# Mutating a minibinder against Cc_ptp.q_1.10

The starting design was a helical minibinder of 73 residues that laid its third helix along the target, Cc_ptp.q_1.10, with three other helices contributing at the edges. All structures and binding effects described here were computed, not measured in an experiment.

Target sequence: MGCGNSKALTRKGLIKFIENKNAAKLINQEHKDLMNEKEEGTFGASIATGYFGDCQNENEGLYFDHSRVVLQIENGSHTYINASYIDGFDYQDAYITMKTPLSRMAIFKFWWMVWEHQSESIVMLNTPKTDQNIYRIPYWHPEEGSSLQCGKLKITTSKFHLDHQNFELTKLIVTHEGGSSLYVNHYSYYNWQKDHILPRTSDFLDFMRMVSLYRYTTVTPVTCKGYKNPMIVHCSDGLERSMVFCAIDISISQIRKTGKLNLYSNVLKLRRDRYDCLKKVNYYLYCYLVLYFYVSFYM

Starting binder: MTDEEIREIARKLAQFQVNGEDPTEELVELIESMDDEEYGKYGIYLLYLQPAEYARRYVGEEPEQRFRRLAGL

Folding the sequences together gives this model.
Amino acid sequence: MGCGNSKALTRKGLIKFIENKNAAKLINQEHKDLMNEKEEGTFGASIATGYFGDCQNENEGLYFDHSRVVLQIENGSHTYINASYIDGFDYQDAYITMKTPLSRMAIFKFWWMVWEHQSESIVMLNTPKTDQNIYRIPYWHPEEGSSLQCGKLKITTSKFHLDHQNFELTKLIVTHEGGSSLYVNHYSYYNWQKDHILPRTSDFLDFMRMVSLYRYTTVTPVTCKGYKNPMIVHCSDGLERSMVFCAIDISISQIRKTGKLNLYSNVLKLRRDRYDCLKKVNYYLYCYLVLYFYVSFYM
Amino acid sequence: MTDEEIREIARKLAQFQVNGEDPTEELVELIESMDDEEYGKYGIYLLYLQPAEYARRYVGEEPEQRFRRLAGL
């Protein structure tokens, strides 16, 4: 049915929509309608073998069978991980989203997932810089030259480190004992301290543009054309901040390629890939606001 | 809350953000107390403060004045 077509907006349409004095009411109603859409799928693998110990609630641990990441570690003996594939605008498996790995087993599976997918970018959107869970069991070593061992994989922190105003970029080297290596850009966004105090739209958009720019550094030039390996995007619950990143990135692609935005349809698709994501209306609103800024100043 | 109160909250937060400072606990509590409509208005007002700054820098005073009016300034 054609409900999504009534929400498609041109650049000028988006500007008028946000600048309407009733914009807040309209966006809130749109999100309420979105929350009433049925999500179809099963959770057999996550219910049977998933890890709920690190979750604030069970929805963080429920991953659709149709979109879950399947691992092949050591002939398939460790096939389950709490992670979902996310389609991009016109590109299957553009991202993998998940909750930040906080246990030794989760960290082990995380790095084997990165290796198996040859992912060259990790975007970390965790709550504050003082999140002690990360420091208690970090999934990468913060010191230059230091390493973390994950079975046959060794994760070494290189000397390349850039401290930007809103994020840190660290290059990590994943080495398999057979001699093969993978270079990974690790982006830690730290200017998102509270859930209700969202980053300035310009700051977050600039971060996303910097992520795009740095993907064309020395570690990616050979593969910059054609298919892209999945970008890993994670946050504390794997449901909100990481999906804001994906929603905005997908929507920018949609605007550039079609001249129109349908955020409702984009978020509906995301909720079909990651169960119960973008449930808080303030994050749905935030996507619109970043996109308003984008079309006002970058188009 | 009234629309003017919401604008004042957005203006105060914008100032903390410009200064690179954490907002006060009192301001955070006010924002956290908002219902969905109040929060939506707050977010939109906060947004308009950014475009006014960038419009003055890149385009000129006429667009800046437009965004200031949208922010209630």
């Amino acid at each position: 049915m054609g409900c999504g077509n009534s929400k498609a907006l041109t650049r000028k349409g988006l500007i008028k929509f946000i600048e309407n004095k009733n914009a807040a009411k309209l966006i809130n109603q749109e999100h309420k309608d979105l929350m009433n859409e049925k999500e179809e799928g099963t959770f057999g693998a996550s219910i049977a073998t998933g890890y709920f110990g690190d979750c604030q609630n069970e929805n963080e641990g429920l991953y659709f069978d149709h979109s879950r990441v399947v691992l092949q570690i050591e002939n398939g003996s460790h096939t389950y991980i709490n992670a979902s594939y996310i389609d991009g605008f016109d590109y299957q498996d553009a991202y993998i989203t998940m909750k930040t790995p906080l246990s030794r087993m989760a960290i082990f599976k995380f790095w084997w997932m990165v290796w198996e997918h040859q992912s060259e970018s990790i975007v970390m959107l965790n709550t504050p810089k003082t999140d002690q869970n990360i420091y208690r069991i970090p999934y990468w070593h913060p010191e230059e030259g230091s390493s973390l061992q994950c079975g046959k994989l060794k994760i070494t922190t290189s000397k390349f480190h850039l401290d930007h105003q809103n994020f840190e970029l660290t290059k990590l080297i994943v080495t398999h004992e057979g001699g093969s290596s993978l270079y990974v850009n690790h982006y830690s966004y730290y200017n998102w301290q509270k859930d209700h105090i969202l980053p300035r739209t310009s700051d977050f958009l600039d971060f996303m543009r910097m992520v795009s720019l740095y993907r064309y550094t020395t570690v990616t030039p050979v593969t910059c054309k054609g298919y892209k390996n999945p970008m890993i995007v994670h946050c504390s619950d794997g449901l909100e901040r990481s999906m804001v990143f994906c929603a905005i990135d997908i929507s920018i692609s949609q605007i550039r390629k079609t001249g129109k935005l349908n955020l409702y349809s984009n978020v509906l698709k995301l909720r079909r890939d990651r169960y119960d994501c973008l449930k808080k209306v303030n994050y749905y609103l935030y996507c619109y606001l970043v996109l308003y800024f984008y079309v006002s100043f970058y188009m | 809350m009234t629309d003017e109160e919401i604008r004042e909250i957005a203006r105060k937060l914008a100032q903390f953000q410009v200064n690179g400072e954490d907002p006060t606990e009192e301001l955070v509590e006010l924002i956290e107390s908002m219902d969905d409509e109040e929060y939506g208005k707050y977010g939109i007002y906060l947004l308009y403060l950014q475009p006014a700054e960038y419009a003055r820098r890149y385009v000129g005073e006429e667009p800046e004045q437009r965004f200031r009016r949208l922010a209630g300034l």

Along binder helix 3, Y39 met target H196, L198, N282 and L285, while I44 covered target A23 and A24. Binder L47, Y48, P51 and Y54 lined a hydrophobic stretch formed by target L289, Y292, F293 and F297, and binder Q50 hydrogen-bonded to target T201. Helices 1 and 2 gathered around the target loop bearing I197, and helix 4 reached target E19, Y292 and F297.

## 1. L47→W

Binder L47, in helix 3, nestled among target T201, L289, Y292 and F293. With tryptophan there, predicted engagement with the target faded sharply.

No reliable bound arrangement emerged. The indole was probably too bulky for the space that leucine had occupied, and the starting design remained the running best.

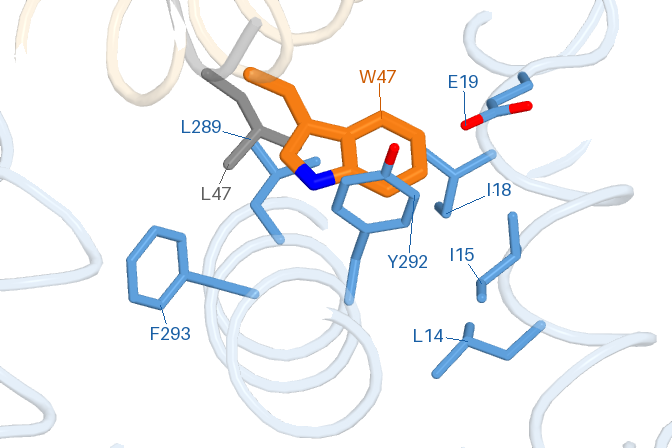
L47→W overlaid on the earlier pose, with the old side chain gray, the new one orange and target residues, including L289, Y292 and F293, blue. In every panel, a dashed line is a polar contact in that particular model; only those that persist from model to model count as bonds in the text.

## 2. G40→Q

Binder G40, also in helix 3, only grazed target A24 and L285. The candidate bearing G40→Q was predicted to underperform the running best by a wide margin.

It could not be placed on the target with confidence. Glycine lets a helix approach another surface closely, so its sparse contacts may have marked a spot with no room for a long side chain.

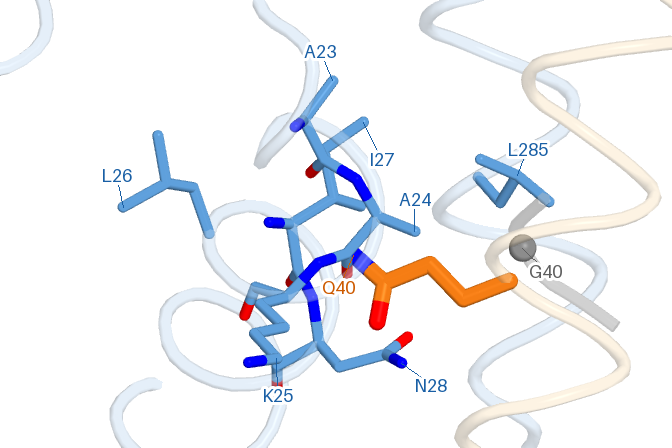
G40→Q overlaid on the earlier pose, near target A24, N28 and L285.

## 3. Q17→D + I31→L

Binder Q17 in helix 1 rested against target R200, and binder I31 in helix 2 against target I197. Set against the running best, this candidate was expected to bind more weakly.

D17 formed a salt bridge with R200 and hydrogen-bonded to it through its own backbone, while binder P23 reached I197. However, L31 only skimmed target H196 and I197, and binder Q50 lost its bond to the target T201 backbone. These losses may have outweighed the new charge pair, though neither mutation was tried alone.

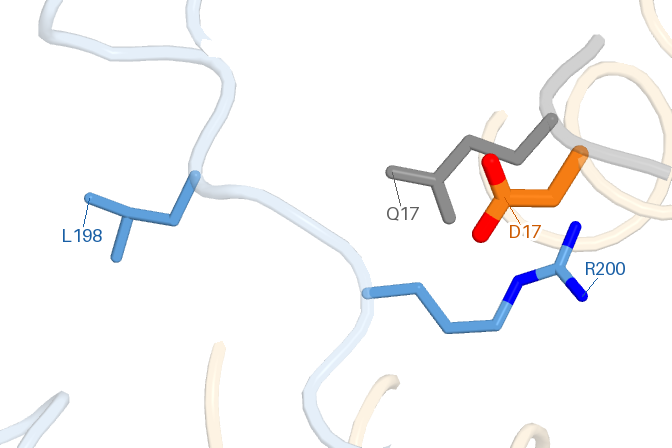
Q17→D beside target L198 and R200.

## 4. F67→S

Binder F67, in helix 4, leaned on target Y292 and F297. The serine candidate came out on par with the running best in predicted binding and was not kept.

S67 made no lasting target contact, and binder R66 and L70 both let go of target E19. That such losses cost so little suggested that helix 4 played a secondary role.

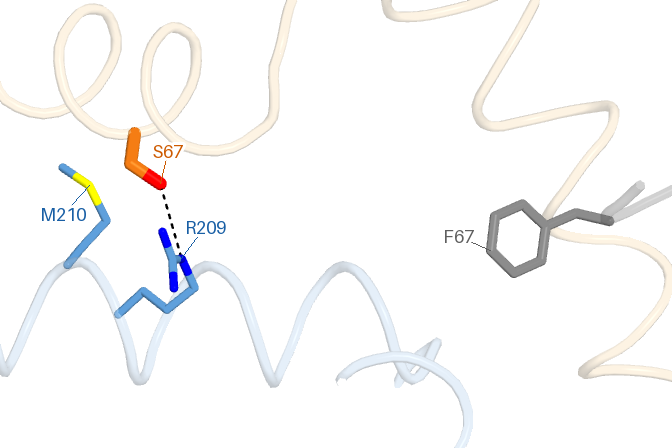
F67→S with the old binder overlaid on the new pose, showing target R209 and M210.

## 5. I44→P

Binder I44, in helix 3, covered the small side chains of target A23 and A24. After I44→P, modelled binding moved steeply downward.

No dependable complex was found. Proline lacks the backbone NH needed for helical hydrogen bonding, so it may have distorted the helix as well as removing isoleucine's packing.

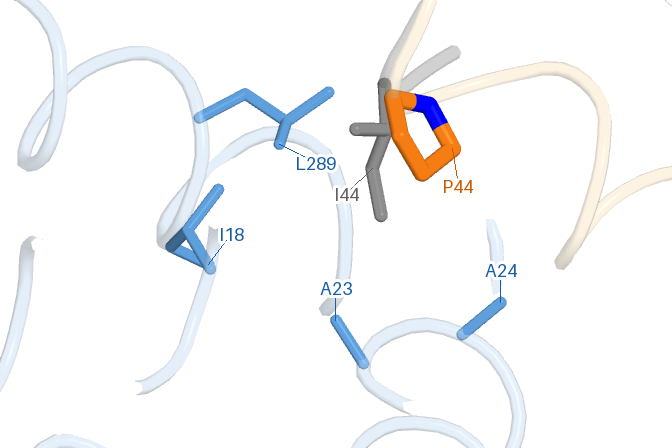
I44→P overlaid on the earlier pose, near target I18, A23, A24 and L289.

## 6. Y42→H + P51→F

In helix 3, binder Y42 lightly brushed target H196 and I197, while binder P51 sat against target F293 and F297. With both mutations, the complex was predicted to weaken greatly.

H42 held no steady contact, and F51 lay against target T201, L289, Y292 and F293, the original partners of binder L47. Binder L47 and Y48 lost Y292, and binder D36 lost its bond to target N28, although helix 2 gained contacts with target K194, D195 and H196. The large ring plausibly shifted the binder, but the histidine's share could not be separated.

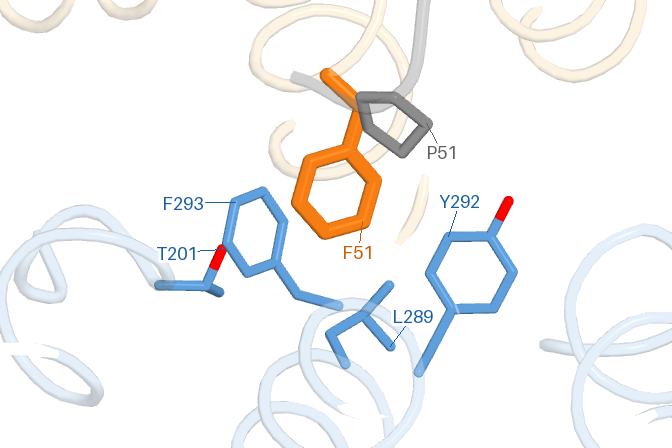
P51→F with the old binder overlaid on the new pose, among target T201, L289, Y292 and F293.

## 7. E53→W

Binder E53, in helix 3, formed a salt bridge with target R200. The tryptophan candidate's predicted engagement remained steady, and the running best was unchanged.

W53 found no stable partner. Binder Q50 also lost its contacts with R200 and the target T201 backbone, and binder P51 left target F297. The salt bridge was apparently dispensable, as often happens when water competes for both charges.

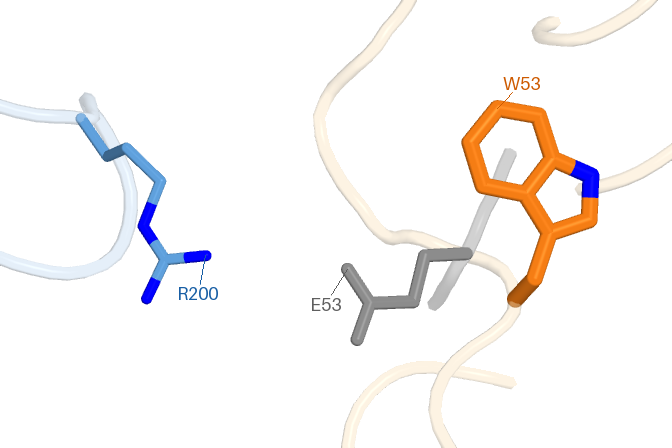
E53→W beside target R200.

## 8. I44→A

This mutation shortened binder I44, which lay over target A23 and A24, to a methyl group. The candidate fell far short of the running best in computed binding.

Again, no trustworthy placement emerged. Alanine suits helices well, so backbone distortion could hardly explain both results at this position. More likely, isoleucine's hydrophobic bulk was needed to reach the two target alanines.

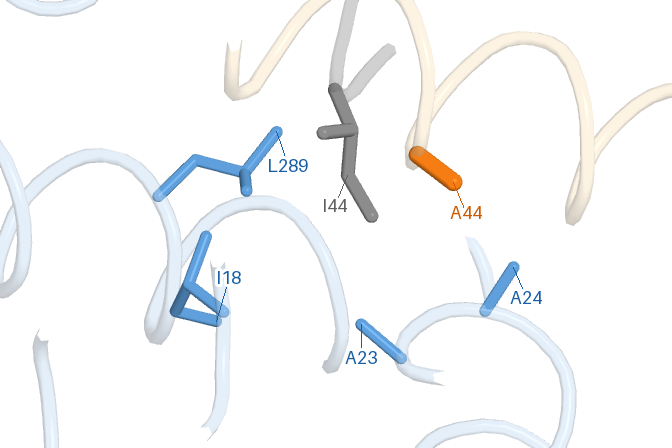
I44→A overlaid on the earlier pose, near target I18, A23, A24 and L289.

## 9. L47→S + Y48→F

Binder L47 touched target T201, L289, Y292 and F293. Its neighbor Y48 lay against target E19 and Y292 and hydrogen-bonded to the target I18 backbone. Compared with the running best, this candidate was predicted to bind more tightly, and both mutations were carried forward.

S47 touched only L289, while F48 gave up the hydrogen bond and packed against I18, E19 and Y292. Serine may have eased crowding, consistent with the tryptophan result, or phenylalanine may have avoided the cost of burying a hydroxyl. The gain could be assigned only to the pair.

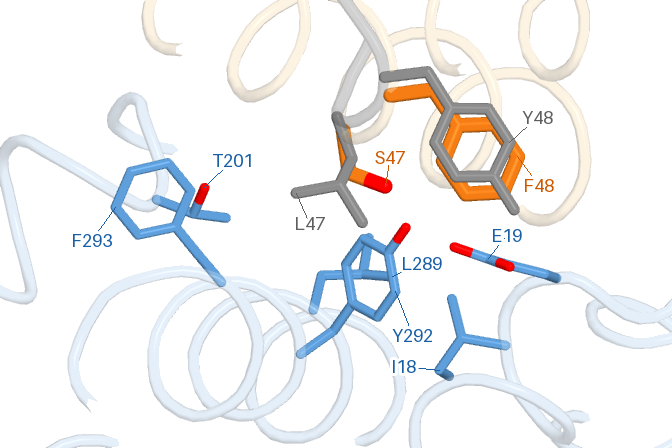
L47→S + Y48→F among target I18, E19, L289, Y292 and F293.

## 10. V18→W

Binder V18, in helix 1, made only glancing contact with target R200. The tryptophan candidate was computed to be tighter than the running best and took its place.

W18 still scarcely reached R200. Elsewhere, binder Y54 gained contact with target S202, and binder Q50 lost its hydrogen bonds to target T201. These contacts did not explain the improvement.

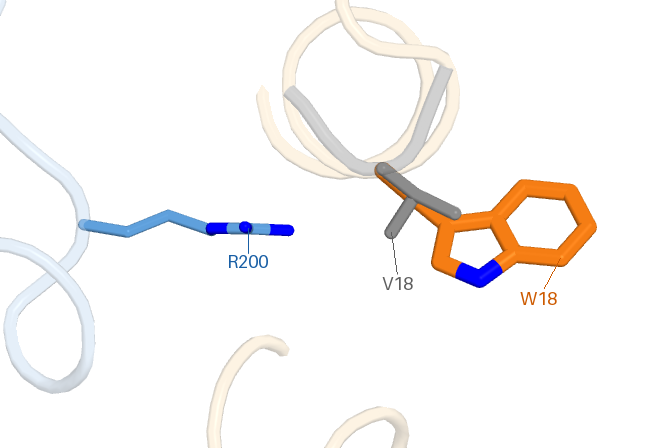
V18→W near target R200.

## 11. P51→A

In the running best, binder P51 touched target F297 from within helix 3. After P51→A, modelled binding moved upward, and the mutation was kept.

A51 preserved the F297 contact, and binder Q50 recovered its bonds to target T201, although binder I31 lost touch with target H196. Alanine probably allowed a more regular helix while staying small enough to fit, which the earlier phenylalanine may not have been.

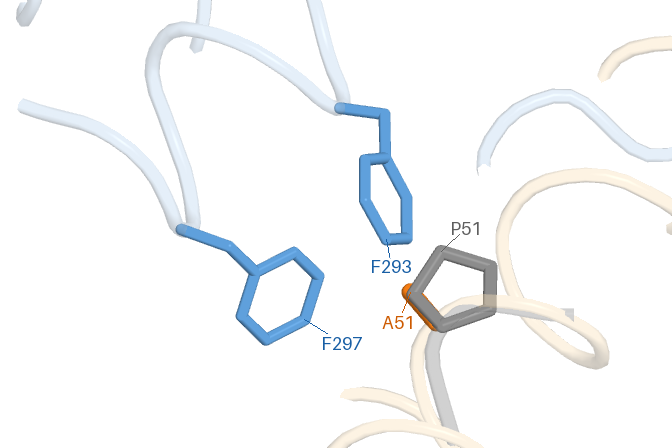
P51→A beside target F293 and F297.

## 12. E37→Q

Binder E37, early in helix 3, sat at the fringe of target A24, K25 and N28. With E37→Q, the complex was predicted to hold about as well as before, so glutamate stayed.

Q37 settled against K25. Removing a negative charge near this lysine made little difference, suggesting that the position contributed little either way.

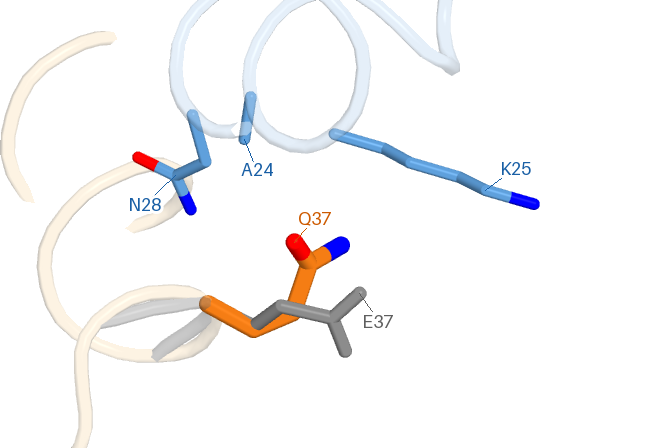
E37→Q near target A24, K25 and N28.

## 13. A55→L

Binder A55, farther along helix 3, rested on target F297. With leucine there, predicted engagement faded.

L55 still touched F297, but binder V59 no longer did. The larger side chain may have held the ring away from its other partner, spoiling a fit that alanine had allowed.

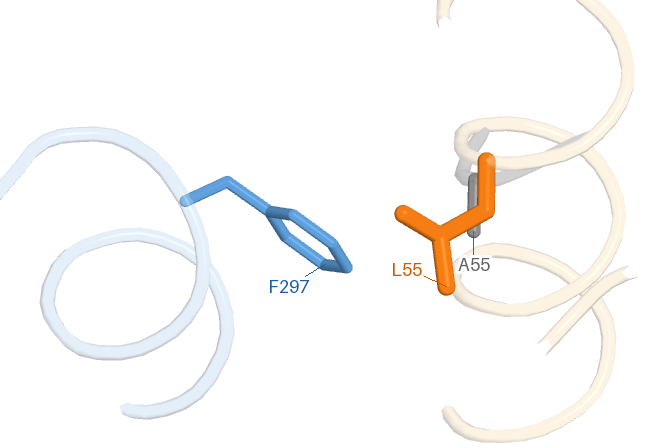
A55→L beside target F297.

## 14. F48→Y + F67→I

Binder F48 contacted target I18, E19 and Y292, and binder F67 contacted target Y292 and F297. The candidate bearing both mutations was predicted to underperform the running best.

Y48 regained the hydrogen bond to the I18 backbone and kept E19, but no longer packed against I18 or Y292. I67 had no persistent target contact. Because serine had been tolerated at position 67, tyrosine was the likelier cause, though that comparison involved a different substitution in an earlier design.

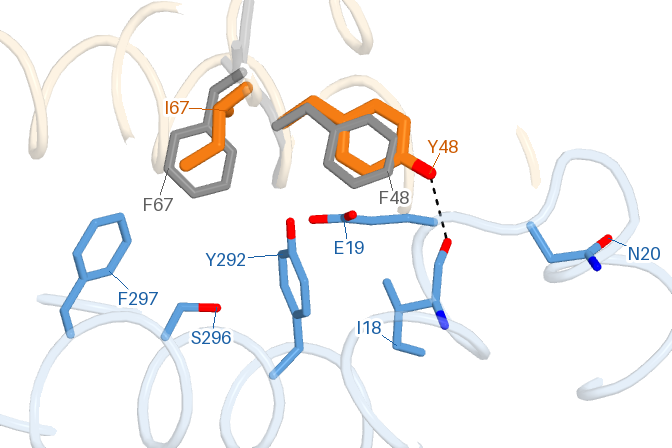
F48→Y + F67→I among target I18, E19, Y292 and F297.

## 15. Q50→E

Binder Q50, in helix 3, lay against target R200 and hydrogen-bonded to the backbone and side chain of target T201. The glutamate candidate and the running best were expected to bind about equally, and glutamine was retained.

E50 kept those interactions, added hydrogen bonds to target S202 and packed against target T201 and F293, while binder A55 lost target F297. The cost of stripping water from a carboxylate may have offset the added bonds.

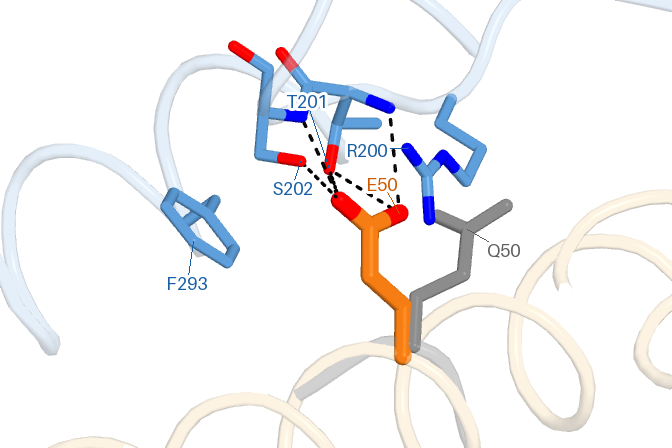
Q50→E among target R200, T201, S202 and F293.

## 16. Y54→F

Binder Y54, in helix 3, nestled against target F293 and F297. The phenylalanine candidate was on par with the running best in predicted affinity and was not adopted.

F54 kept both partners, suggesting that the ring did the packing and the hydroxyl added little.

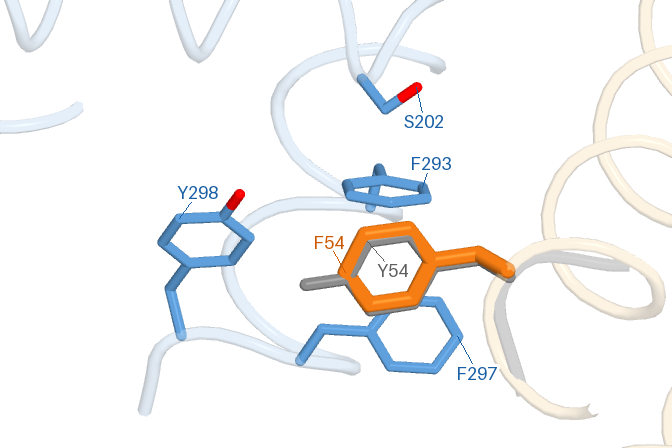
Y54→F near target S202, F293, F297 and Y298.

## 17. E32→Q

Binder E32, in helix 2, leaned on target H196. After E32→Q, modelled binding moved neither up nor down appreciably, and the running best stood.

Q32 made the same contact, which probably depended more on side-chain shape than on charge.

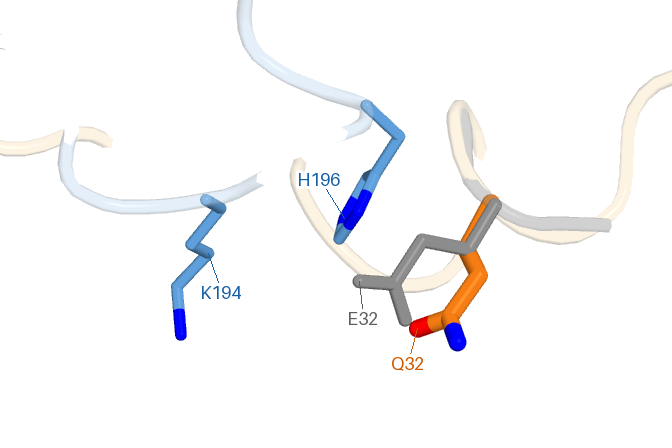
E32→Q beside target K194 and H196.

## The resulting design and what the target favors

The best design overall was candidate 11, carrying V18→W + L47→S + Y48→F + P51→A. It was predicted to bind far better than the starting design, with a confidently modelled interface.

Final binder: MTDEEIREIARKLAQFQWNGEDPTEELVELIESMDDEEYGKYGIYLSFLQAAEYARRYVGEEPEQRFRRLAGL

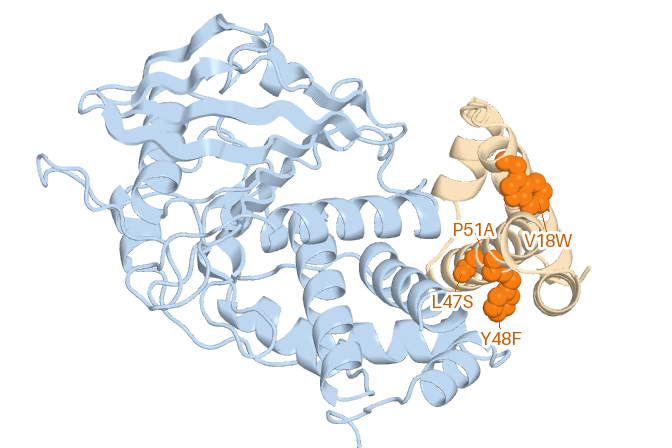
The final complex, with the target pale blue, the binder pale orange and the side chains changed from the start shown as orange spheres.

The predictions favored an interface carried by binder helix 3, with side chains sized to the available space: glycine at 40, a substantial hydrophobic residue at 44 over target A23 and A24, and alanines at 51 and 55 against target F297. They preferred serine at 47 paired with phenylalanine at 48, facing target L289, I18 and Y292. Tryptophan at binder position 18 helped for reasons that remained unclear.

Binder position 50 accepted glutamine or glutamate as a hydrogen-bonding partner for target T201, and position 54 accepted tyrosine or phenylalanine against target F293 and F297. Binder Y39, L13 and V28 contacted the target's H196–L198 loop but were never varied, while the charges at binder positions 32, 37 and 53 each appeared optional.

The predictions argued against enlarging binder positions 40, 47 or 55, and probably 51, and against alanine or proline at 44. Overall, they favored a close, uncrowded fit along helix 3 over extra hydrogen bonds or salt bridges.